Sequence Changes at the Interface of a Nanobody and a Sphingomonas Ribonuclease Regulator

The target was a regulator of ribonuclease activity B domain-containing protein from Sphingomonas, possibly a single domain of it. The site had two parts. The helical part carried Glu12, Asp13, Thr15, Leu16, Glu18, His19, Leu20, Gly22 and Asp23. The strands supplied Asp32, Asp34 and the run from Asp103 to His108, with Leu109 in the loop just after. It was therefore an acidic surface with a few greasy and aromatic patches.

The binder was a nanobody, a single antibody domain that reaches its target mainly through three loops, CDR1 to CDR3. Its residues are numbered sequentially along the chain. Structures and outcomes alike were computed, not measured: the effect of each sequence change was inferred from how a structure prediction model judged the interface.

Target sequence: MTDEQLAEHFAEDDTLLEHLAGDGDRHEIPRDVDVGFVGDPEKLEALADALEAQGWDADEVYEGDDGEHVLEVVREQAITRELIHALTAGMLQIAEKYGVTYDGWGCHLEAGTDH

Starting nanobody: QVQLQESGGGLVQAGGSLRLSCAASGNTFGLYLMGWYRQAPGKERELVASILTSNSFLYADSVKGRFTISRDNAKNTVYLQMNSLKPEDTAVYYCAAATLEEILETGVSSSNLPYWGQGTQVTVSS

Here is the predicted structure of the unmutated complex.
Amino acid sequence: MTDEQLAEHFAEDDTLLEHLAGDGDRHEIPRDVDVGFVGDPEKLEALADALEAQGWDADEVYEGDDGEHVLEVVREQAITRELIHALTAGMLQIAEKYGVTYDGWGCHLEAGTDH
Amino acid sequence: QVQLQESGGGLVQAGGSLRLSCAASGNTFGLYLMGWYRQAPGKERELVASILTSNSFLYADSVKGRFTISRDNAKNTVYLQMNSLKPEDTAVYYCAAATLEEILETGVSSSNLPYWGQGTQVTVSS
């Protein structure tokens, strides 16, 4: 992973965070954060075990329409900029270690409900 | 200039499923964010789901676990798979998009995305 490639991932994180903030998200409120990976199913299953040991809930690896395999994991956390940059950097590193591809993160909008 | 065309709307019974598609055409270079918004009668337009070229995504809380957004970057097409539909999902669904340059100039919110489709009606009957 080059420094330029990492910076591109952080710029994508900032874009999503700004989009959430623009629609009223309160980043400090914990919510389910989903992370995706694509790659070889045996490597994805090994990654799932490693991430479960770190406290992530892993879904069953599944095959998409074009034969690609997908792992999704979820954990509750806040989405402050510092926390999300740390998440992205950590997930890129573990994806490289297991020989799979990091496929982004996502969450639901968490905004206060005032009348 | 980007043109967005939605398809896949219609009438469905509660508990049913629909799949929406939105194809982008025209000057799609740099197209970065694509997403779905909806507007029910008497309500403000609200975010349903958005997705970046990297597949990072977000959902409105009301659709988490029932709707899935995906995109095909080669076709500049975004999809919304809607499962377990409820009458409160009844709305006009709009596709929206922005390039990275436009996001950097103006930011990102439902009120300032530069490209919108004409909308497709989804009606969920009980």

The Ser56→Pro/Leu58→Ile mutant of the nanobody was predicted to lose affinity, so the starting design stayed the running best. Both positions lie in CDR2. Ser56 had hydrogen-bonded to the backbone of target Trp105, while Leu58 had packed against target Leu16, His19 and Leu20. The model gave no trustworthy placement for the mutant, so its new contacts are unknown. Proline has no hydroxyl with which to replace serine's bond, which may have contributed, but the two substitutions were not separated.

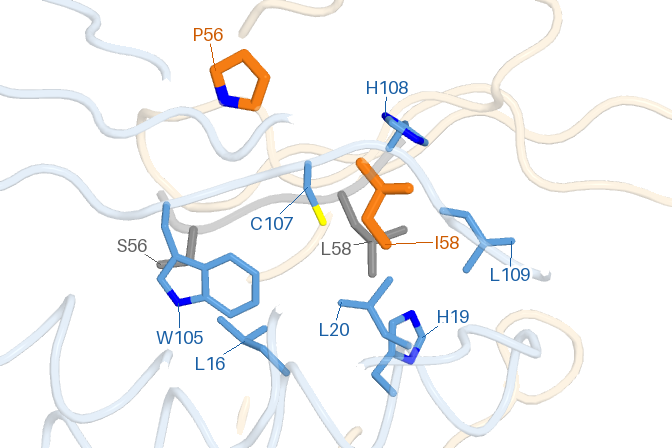
Ser56→Pro and Leu58→Ile, with the old side chains in gray, the new ones in orange and target residues, including Leu16, His19, Leu20 and Trp105, in blue. Only one of the repeated predictions is pictured each time, with dashes for its possible hydrogen bonds; only those that persist from model to model count as bonds in the text.

The predicted outcome of Leu52→Ile/Tyr59→Arg for engagement of the target was essentially no change, and the running best was kept. In CDR2, Leu52 had made only marginal contact with the first helical stretch; Ile52 settled more firmly on target Glu12 and Leu16. Arg59 formed a salt bridge with target Asp34 and kept a backbone bond to Cys107, but the one to Leu109 was gone. Elsewhere, binder residues Ser50, Leu58 and Val108 all lost contacts with target His19. The new charge pairing was probably offset by those losses.

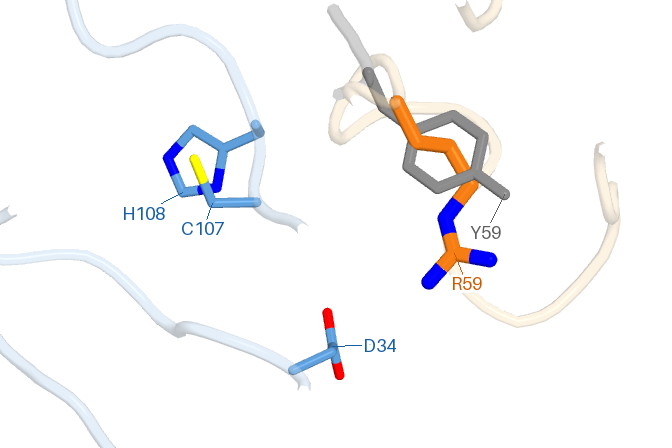
Tyr59→Arg beside target residues Asp34, Cys107 and His108.

The Ser56→Leu/Val108→Pro mutant was predicted to bind the target more avidly than the running best, and it became the new one. Leu56 gave up serine's hydrogen bond and packed instead on target Glu12, Leu16 and Trp105. In CDR3, Pro108 packed on Glu18 and His19, and its backbone hydrogen-bonded to His19. Nearby, Ser109 lost its packing on Gly22 and Ser110 lost a backbone bond to Asp23. A likely reason for the net gain is more nonpolar contact, though the pair was never split to show which change mattered.

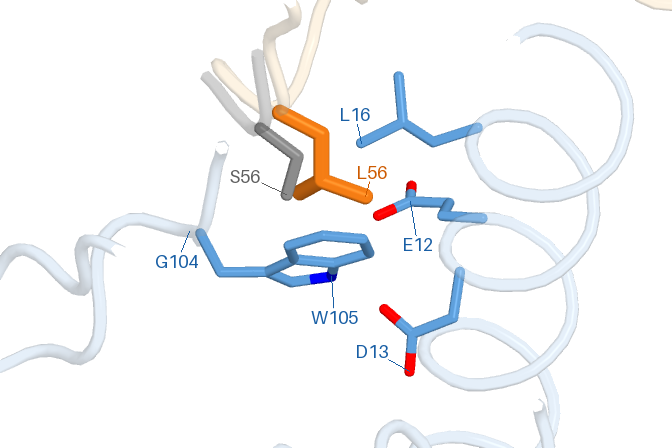
Ser56→Leu near target residues Glu12, Leu16, Gly104 and Trp105.

The Ser50→Gly/Tyr59→Phe mutant was predicted to lose a great deal of affinity and was set aside. In the running best, Ser50 hydrogen-bonded to and packed on target His19, while Tyr59 packed on His108 and made backbone bonds with Cys107 and Leu109. No reliable pose emerged for the mutant. Glycine has no side chain to offer His19, which may explain part of the drop; how much came from removing tyrosine's hydroxyl cannot be told.

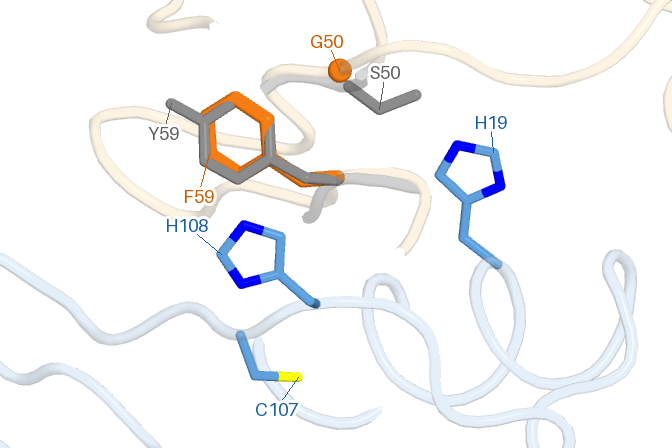
Ser50→Gly and Tyr59→Phe, laid onto the earlier design's pose, with target residues His19, Cys107 and His108.

The predicted outcome of Leu58→Lys for engagement of the target was a large loss, and the running best did not change. This was a single substitution, so the effect belongs to position 58 alone. Leu58 had packed on target Leu16, His19 and Leu20. The mutant's own contacts could not be modelled with confidence, but a charged lysine is probably a poor match for a pocket lined by two leucines.

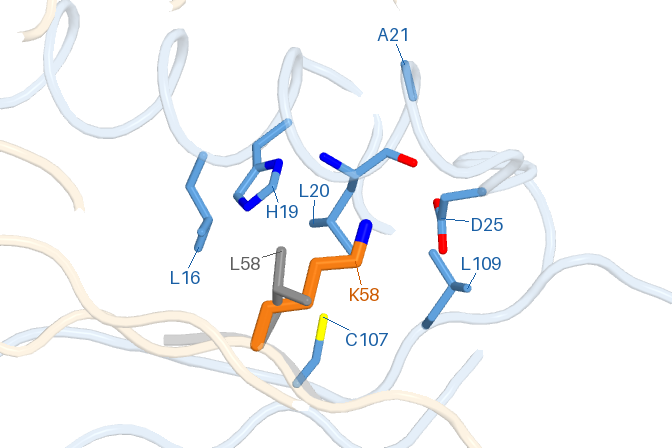
Leu58→Lys, laid onto the earlier design's pose, near target residues Leu16, His19, Leu20 and Leu109.

The Leu56→Ile/Phe57→Leu mutant was predicted to bind the target far less avidly than the running best, which was retained. Leu56 had rested on target Glu12, Leu16 and Trp105. Its neighbor Phe57 had packed on Asp34, Trp105 and Gly106, while its backbone paired with Trp105 and Cys107. The altered interface was not confidently resolved. Loss of the aromatic ring beside Trp105 is a plausible cause, but the change at 56 may have contributed too.

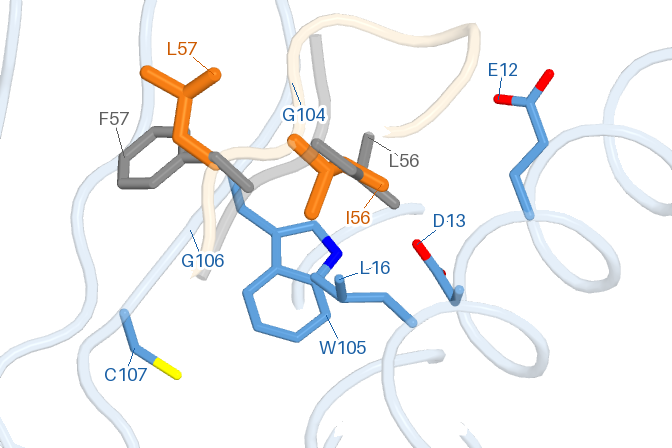
Leu56→Ile and Phe57→Leu, laid onto the earlier design's pose, with target residues Glu12, Leu16, Trp105 and Cys107.

The Leu56→Asn/Phe57→Ile mutant was also expected to lose much of its affinity, and it was not carried forward. The same two footholds were altered: Leu56 on Glu12, Leu16 and Trp105, and Phe57 on Asp34, Trp105 and Gly106. Again the model could not settle on a pose. Here a polar side chain replaced a greasy one at 56 while 57 lost its ring, and either change could plausibly have weakened the packing.

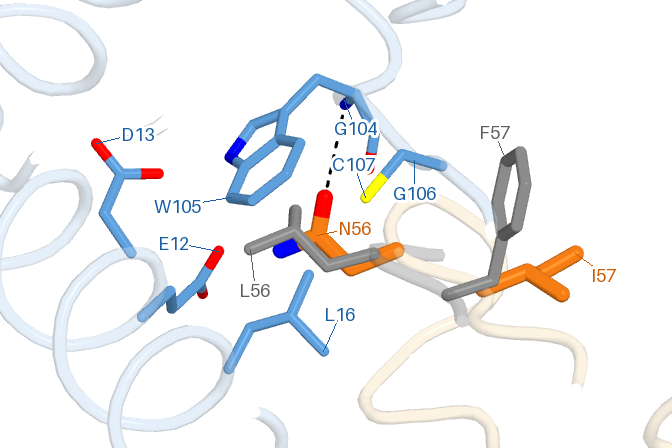
Leu56→Asn and Phe57→Ile near target residues Glu12, Leu16, Trp105 and Gly106.

The predicted outcome of Leu58→Val for engagement of the target was a large improvement, and this mutant became the running best. Val58 kept the packing on target Leu16 and Leu20, gave up His19, and reached His108 and Leu109 instead. Pro108 also gained contact with Thr15, while Tyr59 no longer packed on His108. Because this was a lone substitution, the gain can be assigned to it. The shorter nonpolar side chain probably fitted better between the helical residues and the end of the strand.

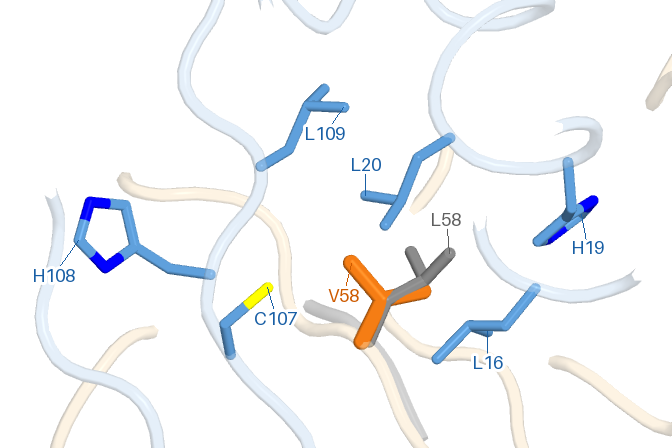
Leu58→Val among target residues Leu16, His19, Leu20, His108 and Leu109.

The Leu33→Met/Leu56→Ile mutant was predicted to bind the target far less avidly than the running best, so Val58 went forward without it. Leu33, in CDR1, had packed on target His19; Leu56 held its place against Glu12, Leu16 and Trp105. No dependable contacts were obtained for either replacement. Both new side chains are nonpolar, so loss of greasy character does not account for the drop, and the contacts leave the cause open.

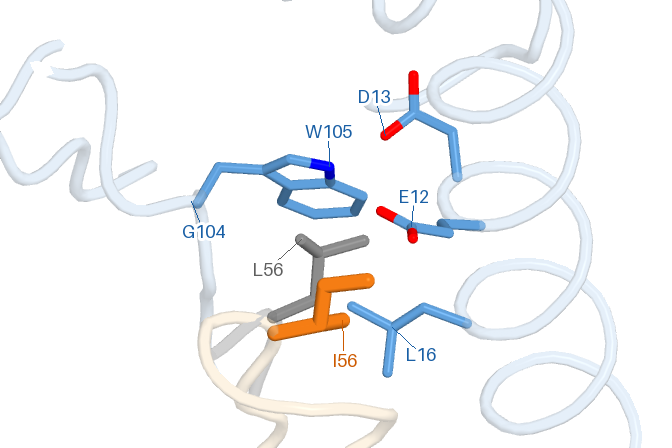
Leu56→Ile, laid onto the earlier design's pose, near target residues Glu12, Leu16, Gly104 and Trp105.

The Tyr32→Phe/Leu33→Phe mutant of the nanobody was predicted to lose affinity heavily, and the running best stood. At the CDR1 positions themselves little seemed to change: residue 32 still packed on target Thr15 and residue 33 on His19. The losses were elsewhere, where Leu47 left Asp23, Leu52 left Thr15 and Val58 left Leu16. The bulkier ring at 33 may have shifted its neighbors, although these contacts only partly explain so large a fall.

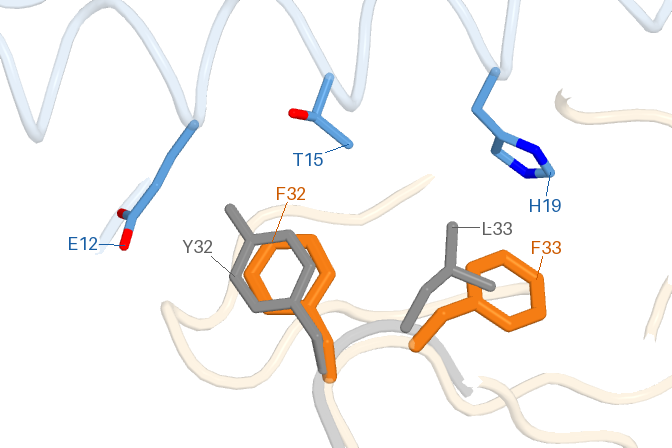
Tyr32→Phe and Leu33→Phe beside target residues Glu12, Thr15 and His19.

The predicted outcome of Phe57→Ser/Ser110→Asp for engagement of the target was a large loss, and the mutant was dropped. Phe57 had packed on target Asp34, Trp105 and Gly106, and Ser110, in CDR3, had hydrogen-bonded to Asp23. The mutant's pose was too uncertain to read. Putting an aspartate opposite target Asp23 would be expected to set like charges against each other, but the loss of the ring at 57 came at the same time, so neither can be blamed alone.

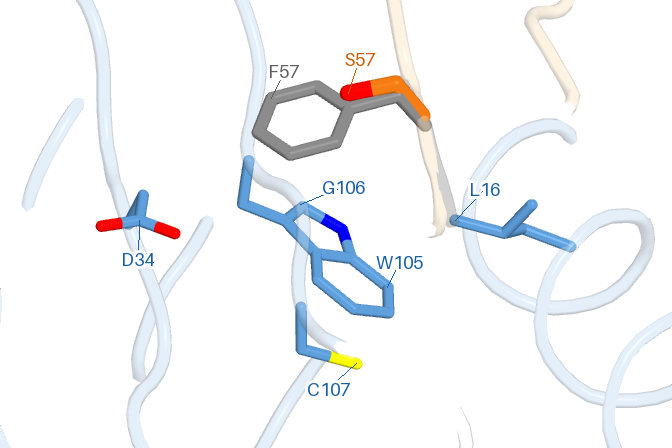
Phe57→Ser near target residues Asp34, Trp105, Gly106 and Cys107.

The Phe57→Trp mutant was predicted to bind the target about as well as the running best, which was therefore kept. Trp57 preserved the packing on Asp34, Trp105 and Gly106 and the backbone pairing with Trp105 and Cys107, and it added packing on Cys107. Binder Tyr37 also picked up a hydrogen bond to Asp23. Keeping an aromatic ring probably preserved the fit, yet the extra contacts brought no predicted benefit.

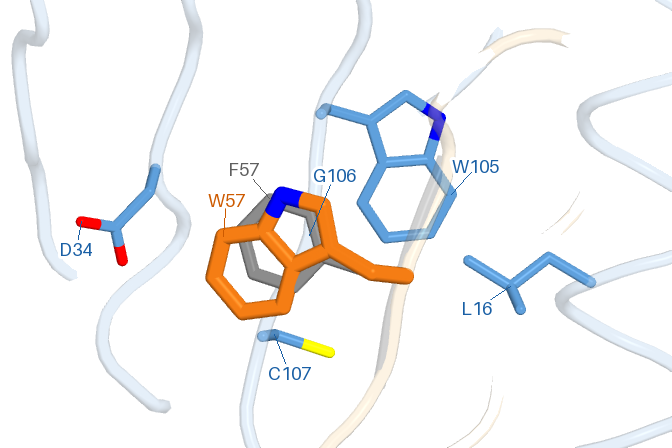
Phe57→Trp near target residues Asp34, Trp105, Gly106 and Cys107.

The Leu33→Pro mutant of the nanobody was predicted to lose much of its affinity, leaving the running best in place. Leu33 had packed on target His19, and no confident arrangement was found for its replacement. This substitution was made alone, so the loss belongs to position 33. Proline's rigid ring may have disturbed the CDR1 loop as well as the contact.

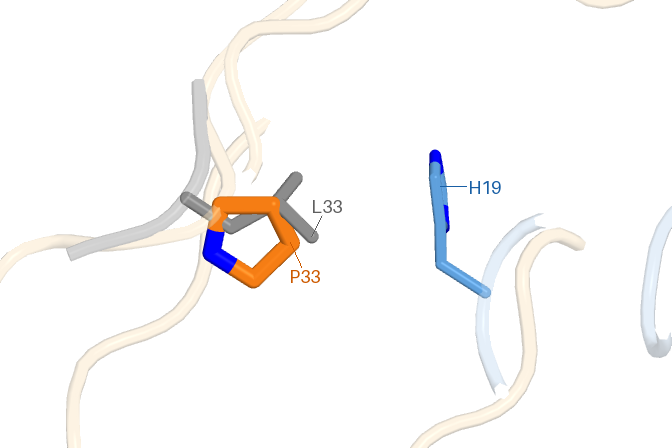
Leu33→Pro, laid onto the earlier design's pose, beside target residue His19.

The predicted outcome of Thr53→Pro/Ser109→Arg for engagement of the target was an improvement, and the pair entered the running best. Thr53, in CDR2, had made no steady contact, and Pro53 only grazed target Glu12. Ser109, in CDR3, had touched Gly22 loosely; Arg109 packed on it properly. Tyr32 and Leu52 also gained contact with Glu12, and Leu52 with Leu16. Arginine's longer side chain probably helped at 109, but the share due to each substitution is unknown.

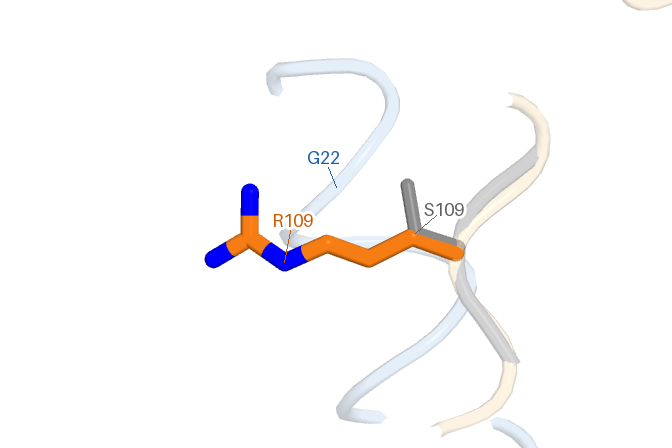
Ser109→Arg beside target residue Gly22.

The Pro53→Ala/Ser54→Thr mutant was predicted to bind the target about as well as the running best, and it was not adopted. Ala53 lost the faint touch on Glu12. Ser54 had bonded to Glu12 through both side chain and backbone; Thr54 kept a hydrogen bond and added packing, but lost the backbone one. Arg109 gained a salt bridge with target Glu18, while Tyr32 and Leu52 let go of Glu12 and Leu52 of Leu16. Gains and losses probably cancelled out.

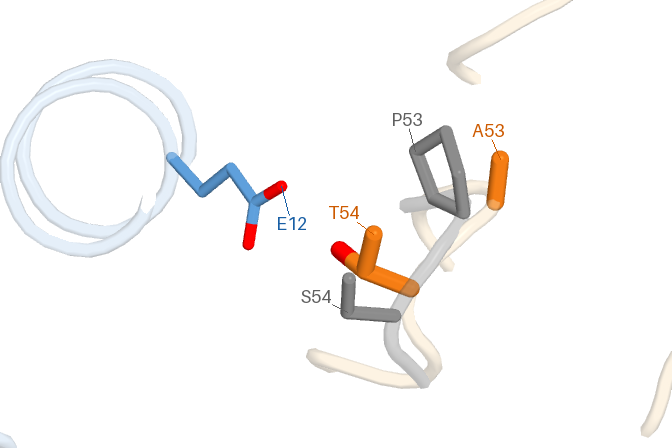
Pro53→Ala and Ser54→Thr beside target residue Glu12.

The Leu56→Phe mutant of the nanobody was predicted to lose a great deal of affinity, and the running best was left unchanged. Phe56 kept leucine's contacts with Glu12, Leu16 and Trp105 and even added Gly104. However, Tyr32 and Leu52 lost Glu12, Leu52 also lost Thr15, and binder Asp61 came close to target Glu110, a like charge. The larger ring probably crowded its surroundings, so more contact at one position did not mean a better interface.

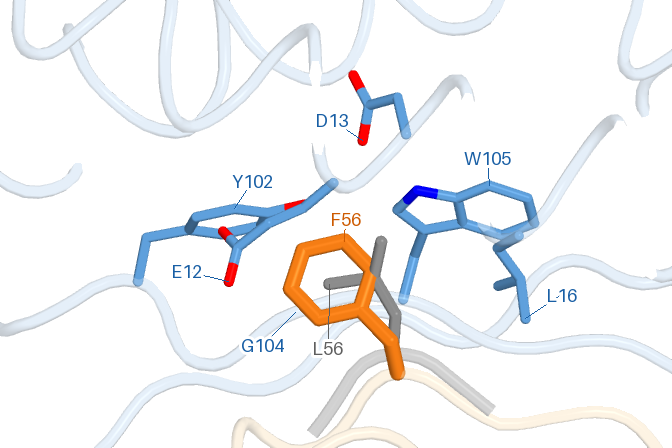
Leu56→Phe near target residues Glu12, Leu16, Gly104 and Trp105.

The overall best was thus the design carrying Thr53→Pro, Ser56→Leu, Leu58→Val, Val108→Pro and Ser109→Arg, predicted to bind far better than the starting nanobody.

Final nanobody: QVQLQESGGGLVQAGGSLRLSCAASGNTFGLYLMGWYRQAPGKERELVASILPSNLFVYADSVKGRFTISRDNAKNTVYLQMNSLKPEDTAVYYCAAATLEEILETGPRSSNLPYWGQGTQVTVSS

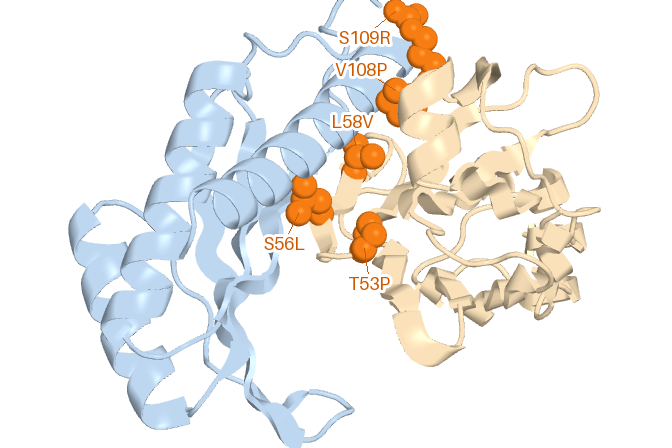
The whole final complex, with the target in pale blue, the nanobody in pale orange and the side chains that differ from the start as orange spheres.

For this target, the predictions favor a CDR2 that does most of the work. Position 58 wants a compact nonpolar side chain: valine was best, and lysine alone was strongly disfavored. Position 56 suits leucine, while phenylalanine alone was too costly; isoleucine, asparagine and proline appeared only in weaker mutants, always with a partner change. Position 57 wants an aromatic ring, since phenylalanine and tryptophan scored alike, whereas leucine, isoleucine and serine all featured in poor combinations.

Around that core, small polar residues suit positions 50 and 54, which met His19 and Glu12. Position 59 accepted arginine alongside a change at 52, but phenylalanine there came with a steep loss shared with Ser50→Gly. In CDR1, leucine at 33 is the safe choice against His19, and proline should be avoided. In CDR3, proline at 108 and arginine at 109 belonged to favored pairs, though neither was tested alone. Serine at 110 suits Asp23, and adding negative charge there looks unwise on a surface this acidic, even if that test was not a clean one.